Biochemist: The target is a transcriptional regulator with an XRE-family HTH domain from Actinomycetota, possibly just one domain of it: MVLLRRYIGGVLREYRAERNLTLHEVAKPARVSKGYLSEVERGKKEASSEVLAAVAAALDVPLSQIILDVGFKMAATEGIIPDSVPADLVDRYGSELVEL

The starting nanobody, numbered sequentially along its chain, is: EVQLQESGGGLVQAGGSLRLSCAASGRTYRPITMGWFRQAPGKEREFVAEILWVIGKAYYADSVKGRFTISRDNAKNTVYLQMNSLKPEDTAVYYCAARYSILGGKLYWGQGTQVTVSS

The two are predicted to dock like this:
Amino acid sequence: MVLLRRYIGGVLREYRAERNLTLHEVAKPARVSKGYLSEVERGKKEASSEVLAAVAAALDVPLSQIILDVGFKMAATEGIIPDSVPADLVDRYGSELVEL
Amino acid sequence: EVQLQESGGGLVQAGGSLRLSCAASGRTYRPITMGWFRQAPGKEREFVAEILWVIGKAYYADSVKGRFTISRDNAKNTVYLQMNSLKPEDTAVYYCAARYSILGGKLYWGQGTQVTVSS
Repeated sequence: MVLLRRYIGGVLREYRAERNLTLHEVAKPARVSKGYLSEVERGKKEASSEVLAAVAAALDVPLSQIILDVGFKMAATEGIIPDSVPADLVDRYGSELVEL
Repeated sequence: EVQLQESGGGLVQAGGSLRLSCAASGRTYRPITMGWFRQAPGKEREFVAEILWVIGKAYYADSVKGRFTISRDNAKNTVYLQMNSLKPEDTAVYYCAARYSILGGKLYWGQGTQVTVSS
């Protein structure tokens, strides 16, 4: 079983890497040490809600978006992501085209 | 504001291949999904393919399964559509689309790129 903190840390690391930011460049505005942030990213430490919000702000990403990304990764592991196009998705796109 | 920029369309012979690209900008976070729709003259816009961005799960219309492959590049905020074994009936304007909300909401659309498959 993969712990929630491992998913959270992974998503934070992905965003930092995408922005080409160092641990220091995120840790400083988030008011944590870079060593602590490194442990959070590797899933070795639990970030408090306040720390998580501060890191999200330093990454310029809404915290809700981080949680959604975590949720999708967990859902994939839990096997609840559909294997085929849902019928209502196809109908929904068709309806939007008519309205446009 | 979200902006989608398509490229890669053109004229190709039946049996040939094309690769479409669509780069997204205007948000600091990932889309929920990105994908492709197409519209042939006189027809309604129809679904082609989409990708659930975070996990890379791809979905296809039955008419393109096995011939088209959707993929994405996180670093470039870009989705690709590799179109192989093209047929004249694949001729259409291809539109990139993105969704940034799981609660329904607005689809963002590109300007479209023409794909023409000659027999």

Structural biologist: The structures and binding outcomes here are all computational estimates, and none has been measured.

Biochemist: What happens in the first trial, p.Glu50Ile?

Structural biologist: The binder's Glu50, in CDR2, hydrogen-bonds to target Tyr93. The edit is predicted to boost binding and becomes the running best. Isoleucine gives up that bond and lightly brushes target Val85 and Leu89, which suggests these greasy surroundings suit a hydrocarbon better than a charge.

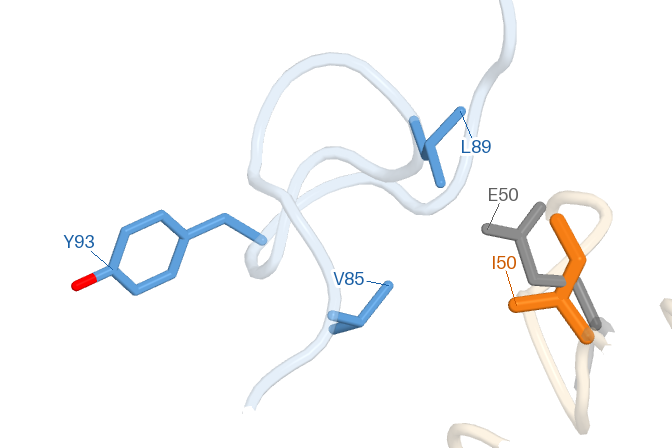
The p.Glu50Ile edit, with the old side chain gray, the new one orange and target Val85, Leu89 and Tyr93 blue. These views use one predicted model apiece and draw its polar contacts as dashes; the text goes by what most predictions agree on, which may be fewer bonds.

Biochemist: With Ile50 in place, what does p.Val54Ala do?

Structural biologist: Val54 in CDR2 rests against target Asp69, Phe72 and Lys73. Predicted affinity is essentially unchanged, so valine stays. Alanine still meets Asp69 and Phe72 and makes a backbone hydrogen bond to Lys73, so valine's extra carbons seem dispensable.

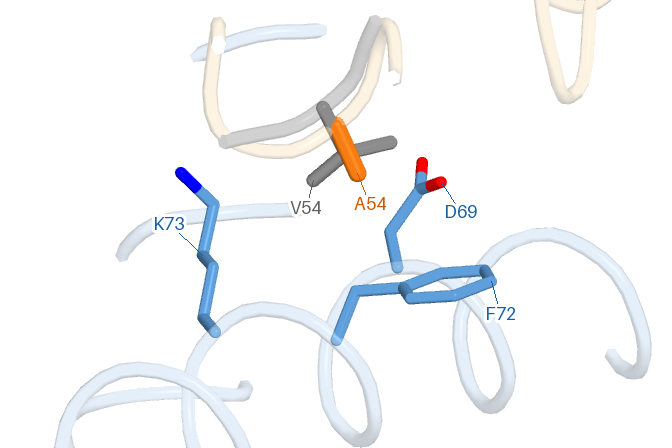
The p.Val54Ala edit beside target Asp69, Phe72 and Lys73.

Biochemist: How about p.Thr28Tyr together with p.Tyr59Leu?

Structural biologist: Thr28 in CDR1 hydrogen-bonds with target Arg19 and Asp60. Tyr59 in CDR2 lies along the target loop from Pro82 to Pro86, bonding to the Pro82 backbone. The pair comes out far behind in the prediction and is dropped. The model cannot place this binder reliably, so neither edit can be singled out.

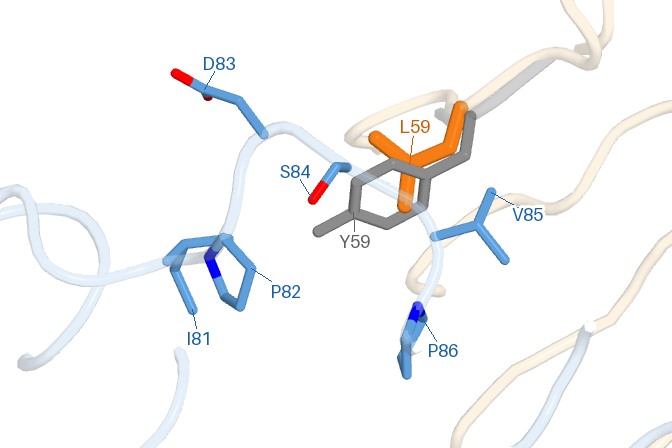
The p.Tyr59Leu edit with target Ile81 through Pro86.

Biochemist: What comes of p.Leu52Ile?

Structural biologist: Leu52 in CDR2 only grazes target Ile81. The prediction is about level, and leucine remains. Isoleucine reaches target Phe72 while binder Lys57 loses touch with Ile81, perhaps an even trade.

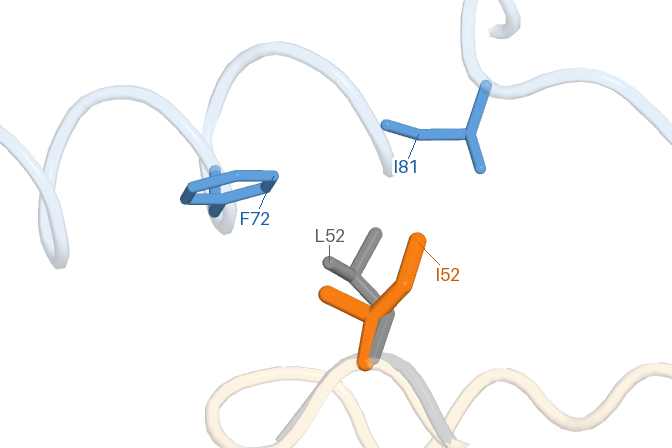
The p.Leu52Ile edit near target Phe72 and Ile81.

Biochemist: And p.Ile102Pro with p.Lys106Ser, both in CDR3?

Structural biologist: Binder Ile102 skims target Leu68 and Phe72, while Lys106 has no lasting partner. Predicted affinity rises, and both edits join the running best. Proline settles against Leu68, and serine makes no consistent contact. A stiffer loop or the loss of a positive charge might help, but the trial does not separate them.

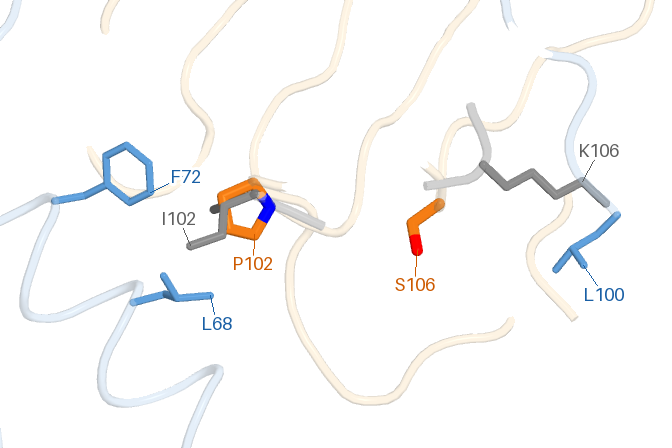
The p.Ile102Pro and p.Lys106Ser edits with target Leu68, Phe72 and Leu100.

Biochemist: What does p.Leu107Glu do?

Structural biologist: Leu107 in CDR3 leans on target Tyr93. The edit is computed to be favorable and is carried forward. Glutamate keeps that contact, and binder Thr33 gains one with target Leu89. A negative charge may suit nearby target Arg92, although no salt bridge appears.

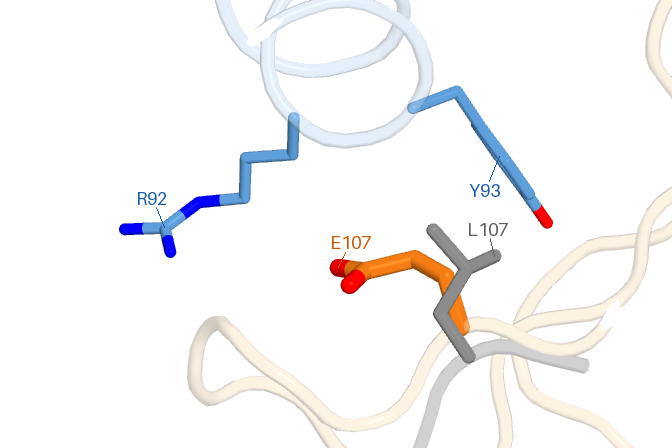
The p.Leu107Glu edit beside target Arg92 and Tyr93.

Biochemist: Back in CDR2, what about p.Val54Trp?

Structural biologist: Binder Val54 still sits against target Asp69, Phe72 and Lys73. Predicted affinity falls sharply, and the edit is discarded. No dependable bound arrangement emerges, possibly because an indole ring cannot fit so close to the target helix.

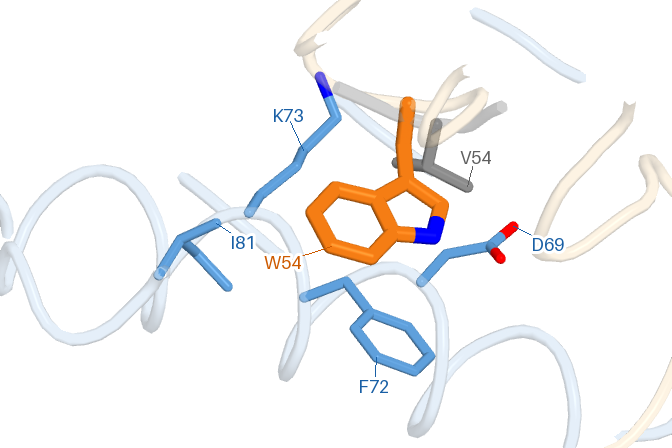
The p.Val54Trp edit with target Asp69, Phe72, Lys73 and Ile81.

Biochemist: And p.Val54Ala again, now that CDR3 has changed?

Structural biologist: Valine has the same partners as before. The result is again roughly a tie by the score, leaving the running best alone. Alanine touches target Asp69 and Phe72 and bonds through its backbone to Lys73, so a small residue apparently suffices.

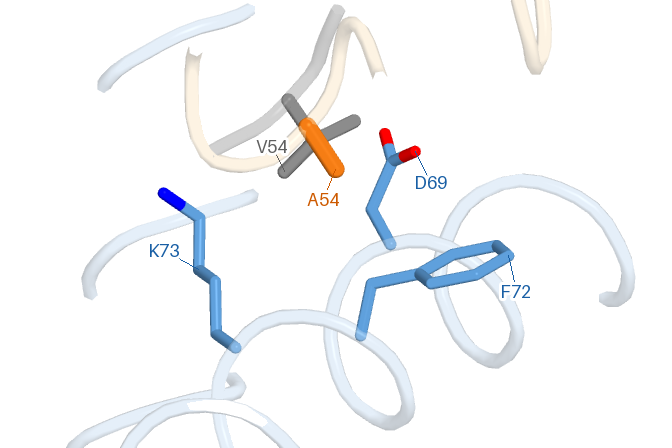
The p.Val54Ala edit among target Asp69, Phe72 and Lys73.

Biochemist: How does p.Ile50Glu fare alongside p.Pro102Val?

Structural biologist: Binder Ile50 now nestles against target Leu89 and Tyr93, and binder Pro102 against target Leu68. This design is far inferior by the score and is set aside. Glutamate finds no stable partner, valine just brushes target Phe72, and binder Thr33 loses its Leu89 contact and backbone bond to Tyr93. A charge in that hydrophobic patch could be costly, but so could removing the proline.

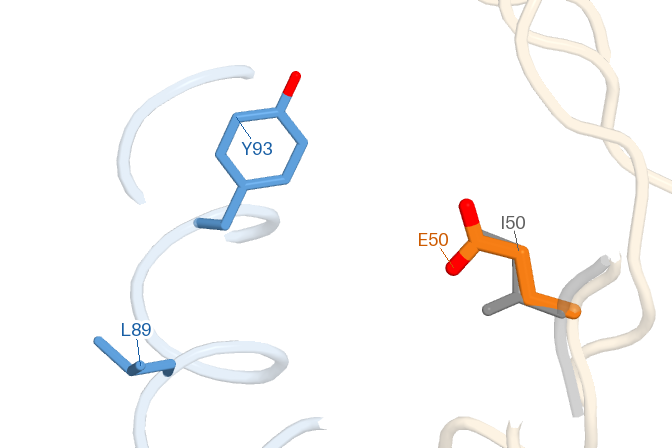
The p.Ile50Glu edit near target Leu89 and Tyr93.

Biochemist: What is the result of p.Leu103Glu?

Structural biologist: Leu103 in CDR3 makes glancing contact with target Arg92. The edit is predicted to diminish binding greatly, so leucine stays. Despite its opposite charge, glutamate also merely grazes the arginine. Elsewhere, binder Arg30 loses a backbone bond to target Tyr15, and binder Val54 leaves target Phe72. The local contacts do not explain so large a drop.

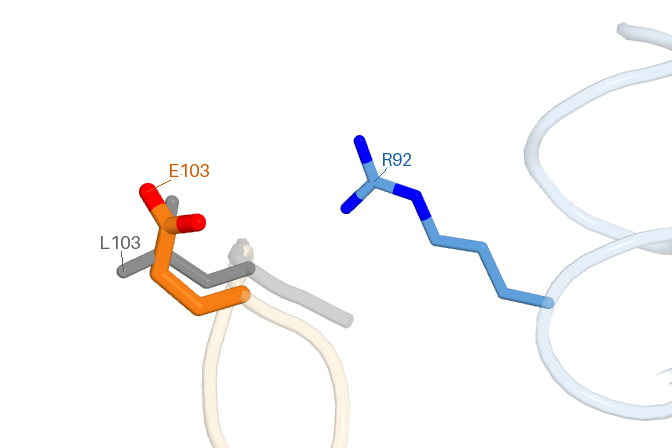
The p.Leu103Glu edit beside target Arg92.

Biochemist: What about p.Tyr59Met?

Structural biologist: Binder Tyr59 covers target Pro82 through Pro86 plus Leu89, and hydrogen-bonds to the Pro82 backbone. The replacement is computed to be highly unfavorable and is not kept. Methionine retains only Ser84 and Val85 as partners. That target loop probably needs both the broad ring and its hydroxyl, and a flexible thioether supplies neither.

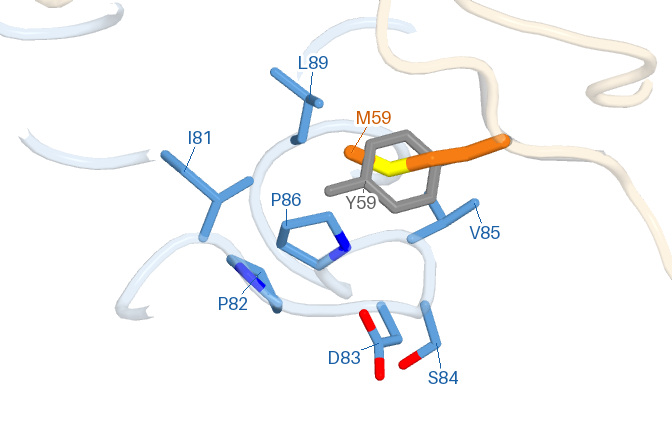
The p.Tyr59Met edit with target Ile81 through Pro86 and Leu89.

Biochemist: And p.Thr28Ser combined with p.Ile50Glu?

Structural biologist: Binder Thr28 bonds with target Arg19 and Asp60, while Ile50 meets target Leu89 and Tyr93. Predicted affinity falls steeply, and the running best stands. Serine preserves threonine's contacts, but glutamate hardly reaches isoleucine's partners, and binder Thr33 loses its Leu89 contact and its bonds to Tyr93. That points toward the charge at position 50, without isolating it.

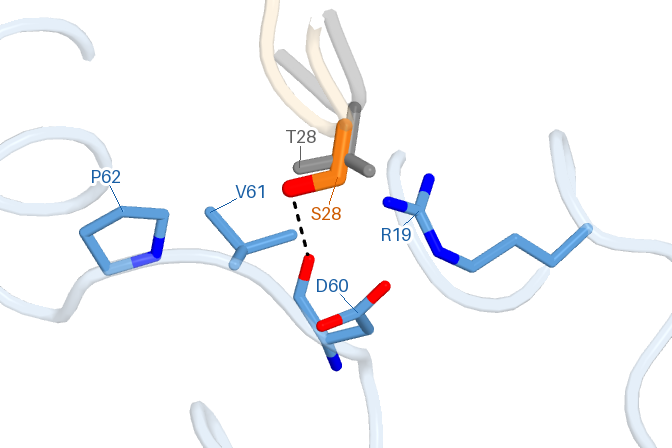
The p.Thr28Ser edit with target Arg19, Asp60, Val61 and Pro62.

Biochemist: What happens with p.Tyr29Ile?

Structural biologist: Tyr29 in CDR1 touches target Tyr15, Pro62 and Gln65. The variant comes out behind in the prediction and is dropped. Isoleucine reaches only Pro62, and its binder neighbours Thr28 and Arg30 also lose some contact. A shorter, branched side chain seems unable to span this surface.

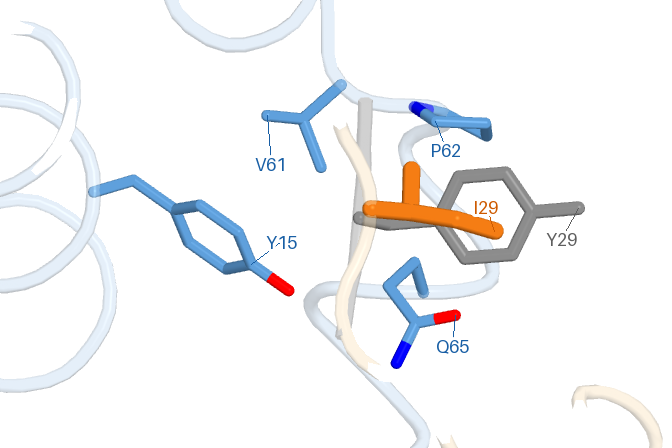
The p.Tyr29Ile edit near target Tyr15, Val61, Pro62 and Gln65.

Biochemist: How do p.Met34Tyr and p.Ile50Leu do together?

Structural biologist: Met34 in CDR1 is at the fringe of target Tyr93, and binder Ile50 contacts both that ring and target Leu89. The pair is inferior by the score, so neither is adopted. Both new residues keep the old partners, but binder Thr28 lets go of target Asp60. Altered shapes may shift how the binder sits, though which edit matters is unclear.

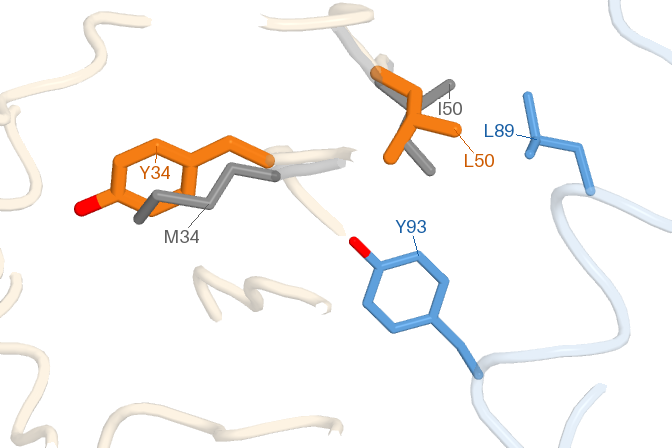
The p.Ile50Leu and p.Met34Tyr edits beside target Leu89 and Tyr93.

Biochemist: What does p.Arg99Phe do?

Structural biologist: Arg99 in CDR3 lies against target Arg92, putting like charges together, and against Tyr93, to which its backbone bonds. The edit is predicted to diminish binding severely and is rejected. Phenylalanine still touches Tyr93 but loses the bond and the Arg92 contact. A poorly fitting ring may outweigh any relief from repulsion.

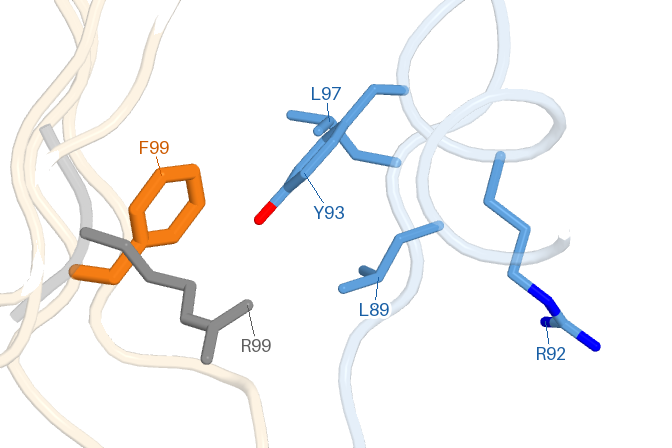
The p.Arg99Phe edit with target Leu89, Arg92, Tyr93 and Leu97.

Biochemist: And p.Thr33Phe with p.Ile50Phe?

Structural biologist: Thr33 in CDR1 touches target Leu89 and bonds to Tyr93 through both backbone and side chain. Binder Ile50 shares those partners. The combination is computed to be unfavorable and goes no further. Phe50 keeps isoleucine's contacts, while Phe33 meets target Pro86 and Leu89 without the hydrogen bonds. Binder Tyr59 loses packing against target Pro82 and Pro86, so the added rings may crowd it.

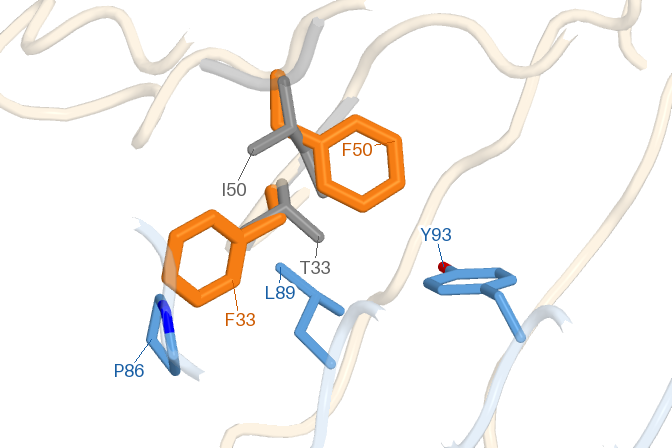
The p.Thr33Phe and p.Ile50Phe edits near target Pro86, Leu89 and Tyr93.

Biochemist: What about p.Val54Ala with p.Arg99Val?

Structural biologist: Binder Val54 contacts target Asp69, Phe72 and Lys73, and binder Arg99 contacts target Arg92 and Tyr93. This pair comes out ahead in the prediction and becomes the running best. Alanine behaves as before. Val99 keeps both partners and the backbone bond to Tyr93, without the like charge. Binder Ile50 gains target Val90, though binder Pro102 and Glu107 lose their packing.

Since alanine alone makes little difference in this background, the gain probably comes from Val99, perhaps with alanine's help. Unlike phenylalanine, valine seems to remove the repulsion while preserving the fit.

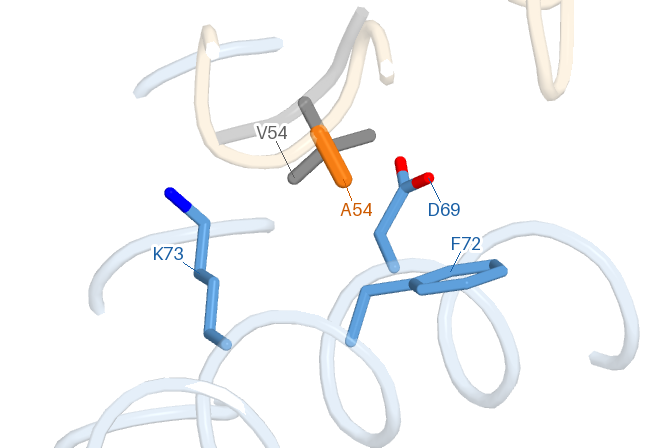
The p.Val54Ala edit next to target Asp69, Phe72 and Lys73.

Biochemist: How does p.Thr28Val fare with p.Ile55Val?

Structural biologist: Binder Thr28 bonds with target Arg19 and Asp60, and Ile55 in CDR2 fits among target Phe72, Lys73, Ala76 and Ile81. Predicted affinity falls, so both edits are left out. Lacking a hydroxyl, Val28 keeps only its backbone bond to Arg19, while the shorter Val55 misses Ala76 and Ile81. Either loss could contribute.

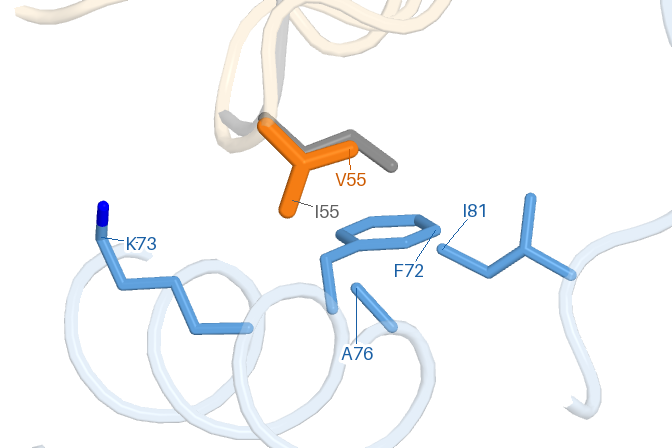
The p.Ile55Val edit with target Phe72, Lys73, Ala76 and Ile81.

Biochemist: What comes of p.Tyr29Phe?

Structural biologist: Binder Tyr29 now rests on target Pro62 and Gln65. Phenylalanine is inferior by the score, and tyrosine stays. The ring keeps both partners, while farther away binder Leu52 loses target Ile81 and binder Ser106 loses a bond to target Arg92. The hydroxyl appears to matter, but its own contacts do not show why.

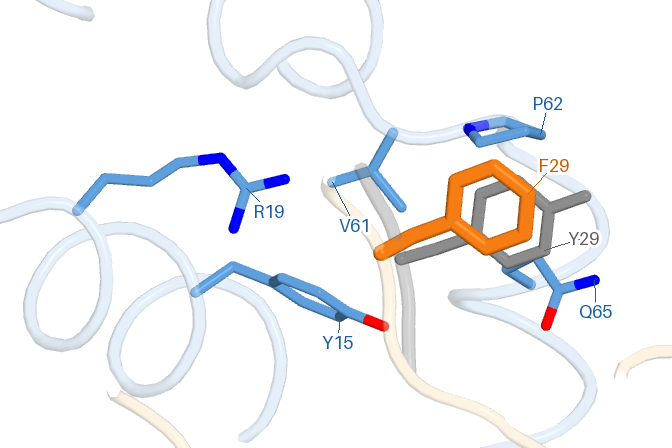
The p.Tyr29Phe edit near target Tyr15, Arg19, Val61, Pro62 and Gln65.

Biochemist: Which design is best overall?

Structural biologist: It carries p.Glu50Ile, p.Val54Ala, p.Arg99Val, p.Ile102Pro, p.Lys106Ser and p.Leu107Glu. It comes out far ahead of the start in the prediction, with moderate confidence in the modelled interface.

Its sequence is: EVQLQESGGGLVQAGGSLRLSCAASGRTYRPITMGWFRQAPGKEREFVAIILWAIGKAYYADSVKGRFTISRDNAKNTVYLQMNSLKPEDTAVYYCAAVYSPLGGSEYWGQGTQVTVSS

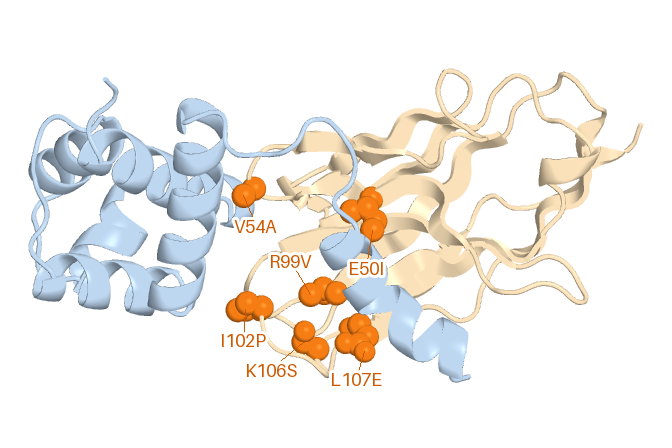
The whole final complex, with the target pale blue, the binder pale orange and side chains that differ from the start as orange spheres.

Biochemist: So what does this target want from a binder?

Structural biologist: Around target Leu89, Val90, Arg92 and Tyr93, the predictions favor uncharged, branched side chains: Ile50, Val99 and the hydrogen-bonding Thr33. The binder's framework residues Phe37 and Trp109 also meet Tyr93. The favored CDR3 carries Pro102, Leu103, Ser106 and Glu107, and holds target Arg92 through the backbone of positions 101 to 103 and the Ser106 hydroxyl.

In CDR2, they favor Tyr59 along the target's Pro82 to Pro86 loop, hydrophobic residues at 52 and 55 against target Phe72 and Ile81, and alanine or valine at 54. In CDR1, the best model retains Thr28 bonding to target Asp60, Tyr29 over target Pro62 and Gln65, and Arg30, which is never varied, in salt bridges with target Glu14, Glu18 and Asp69.

The predictions argue against glutamate at binder positions 50 and 103, bulky aromatic rings at 54 and 99, and giving up the tyrosine at either 29 or 59.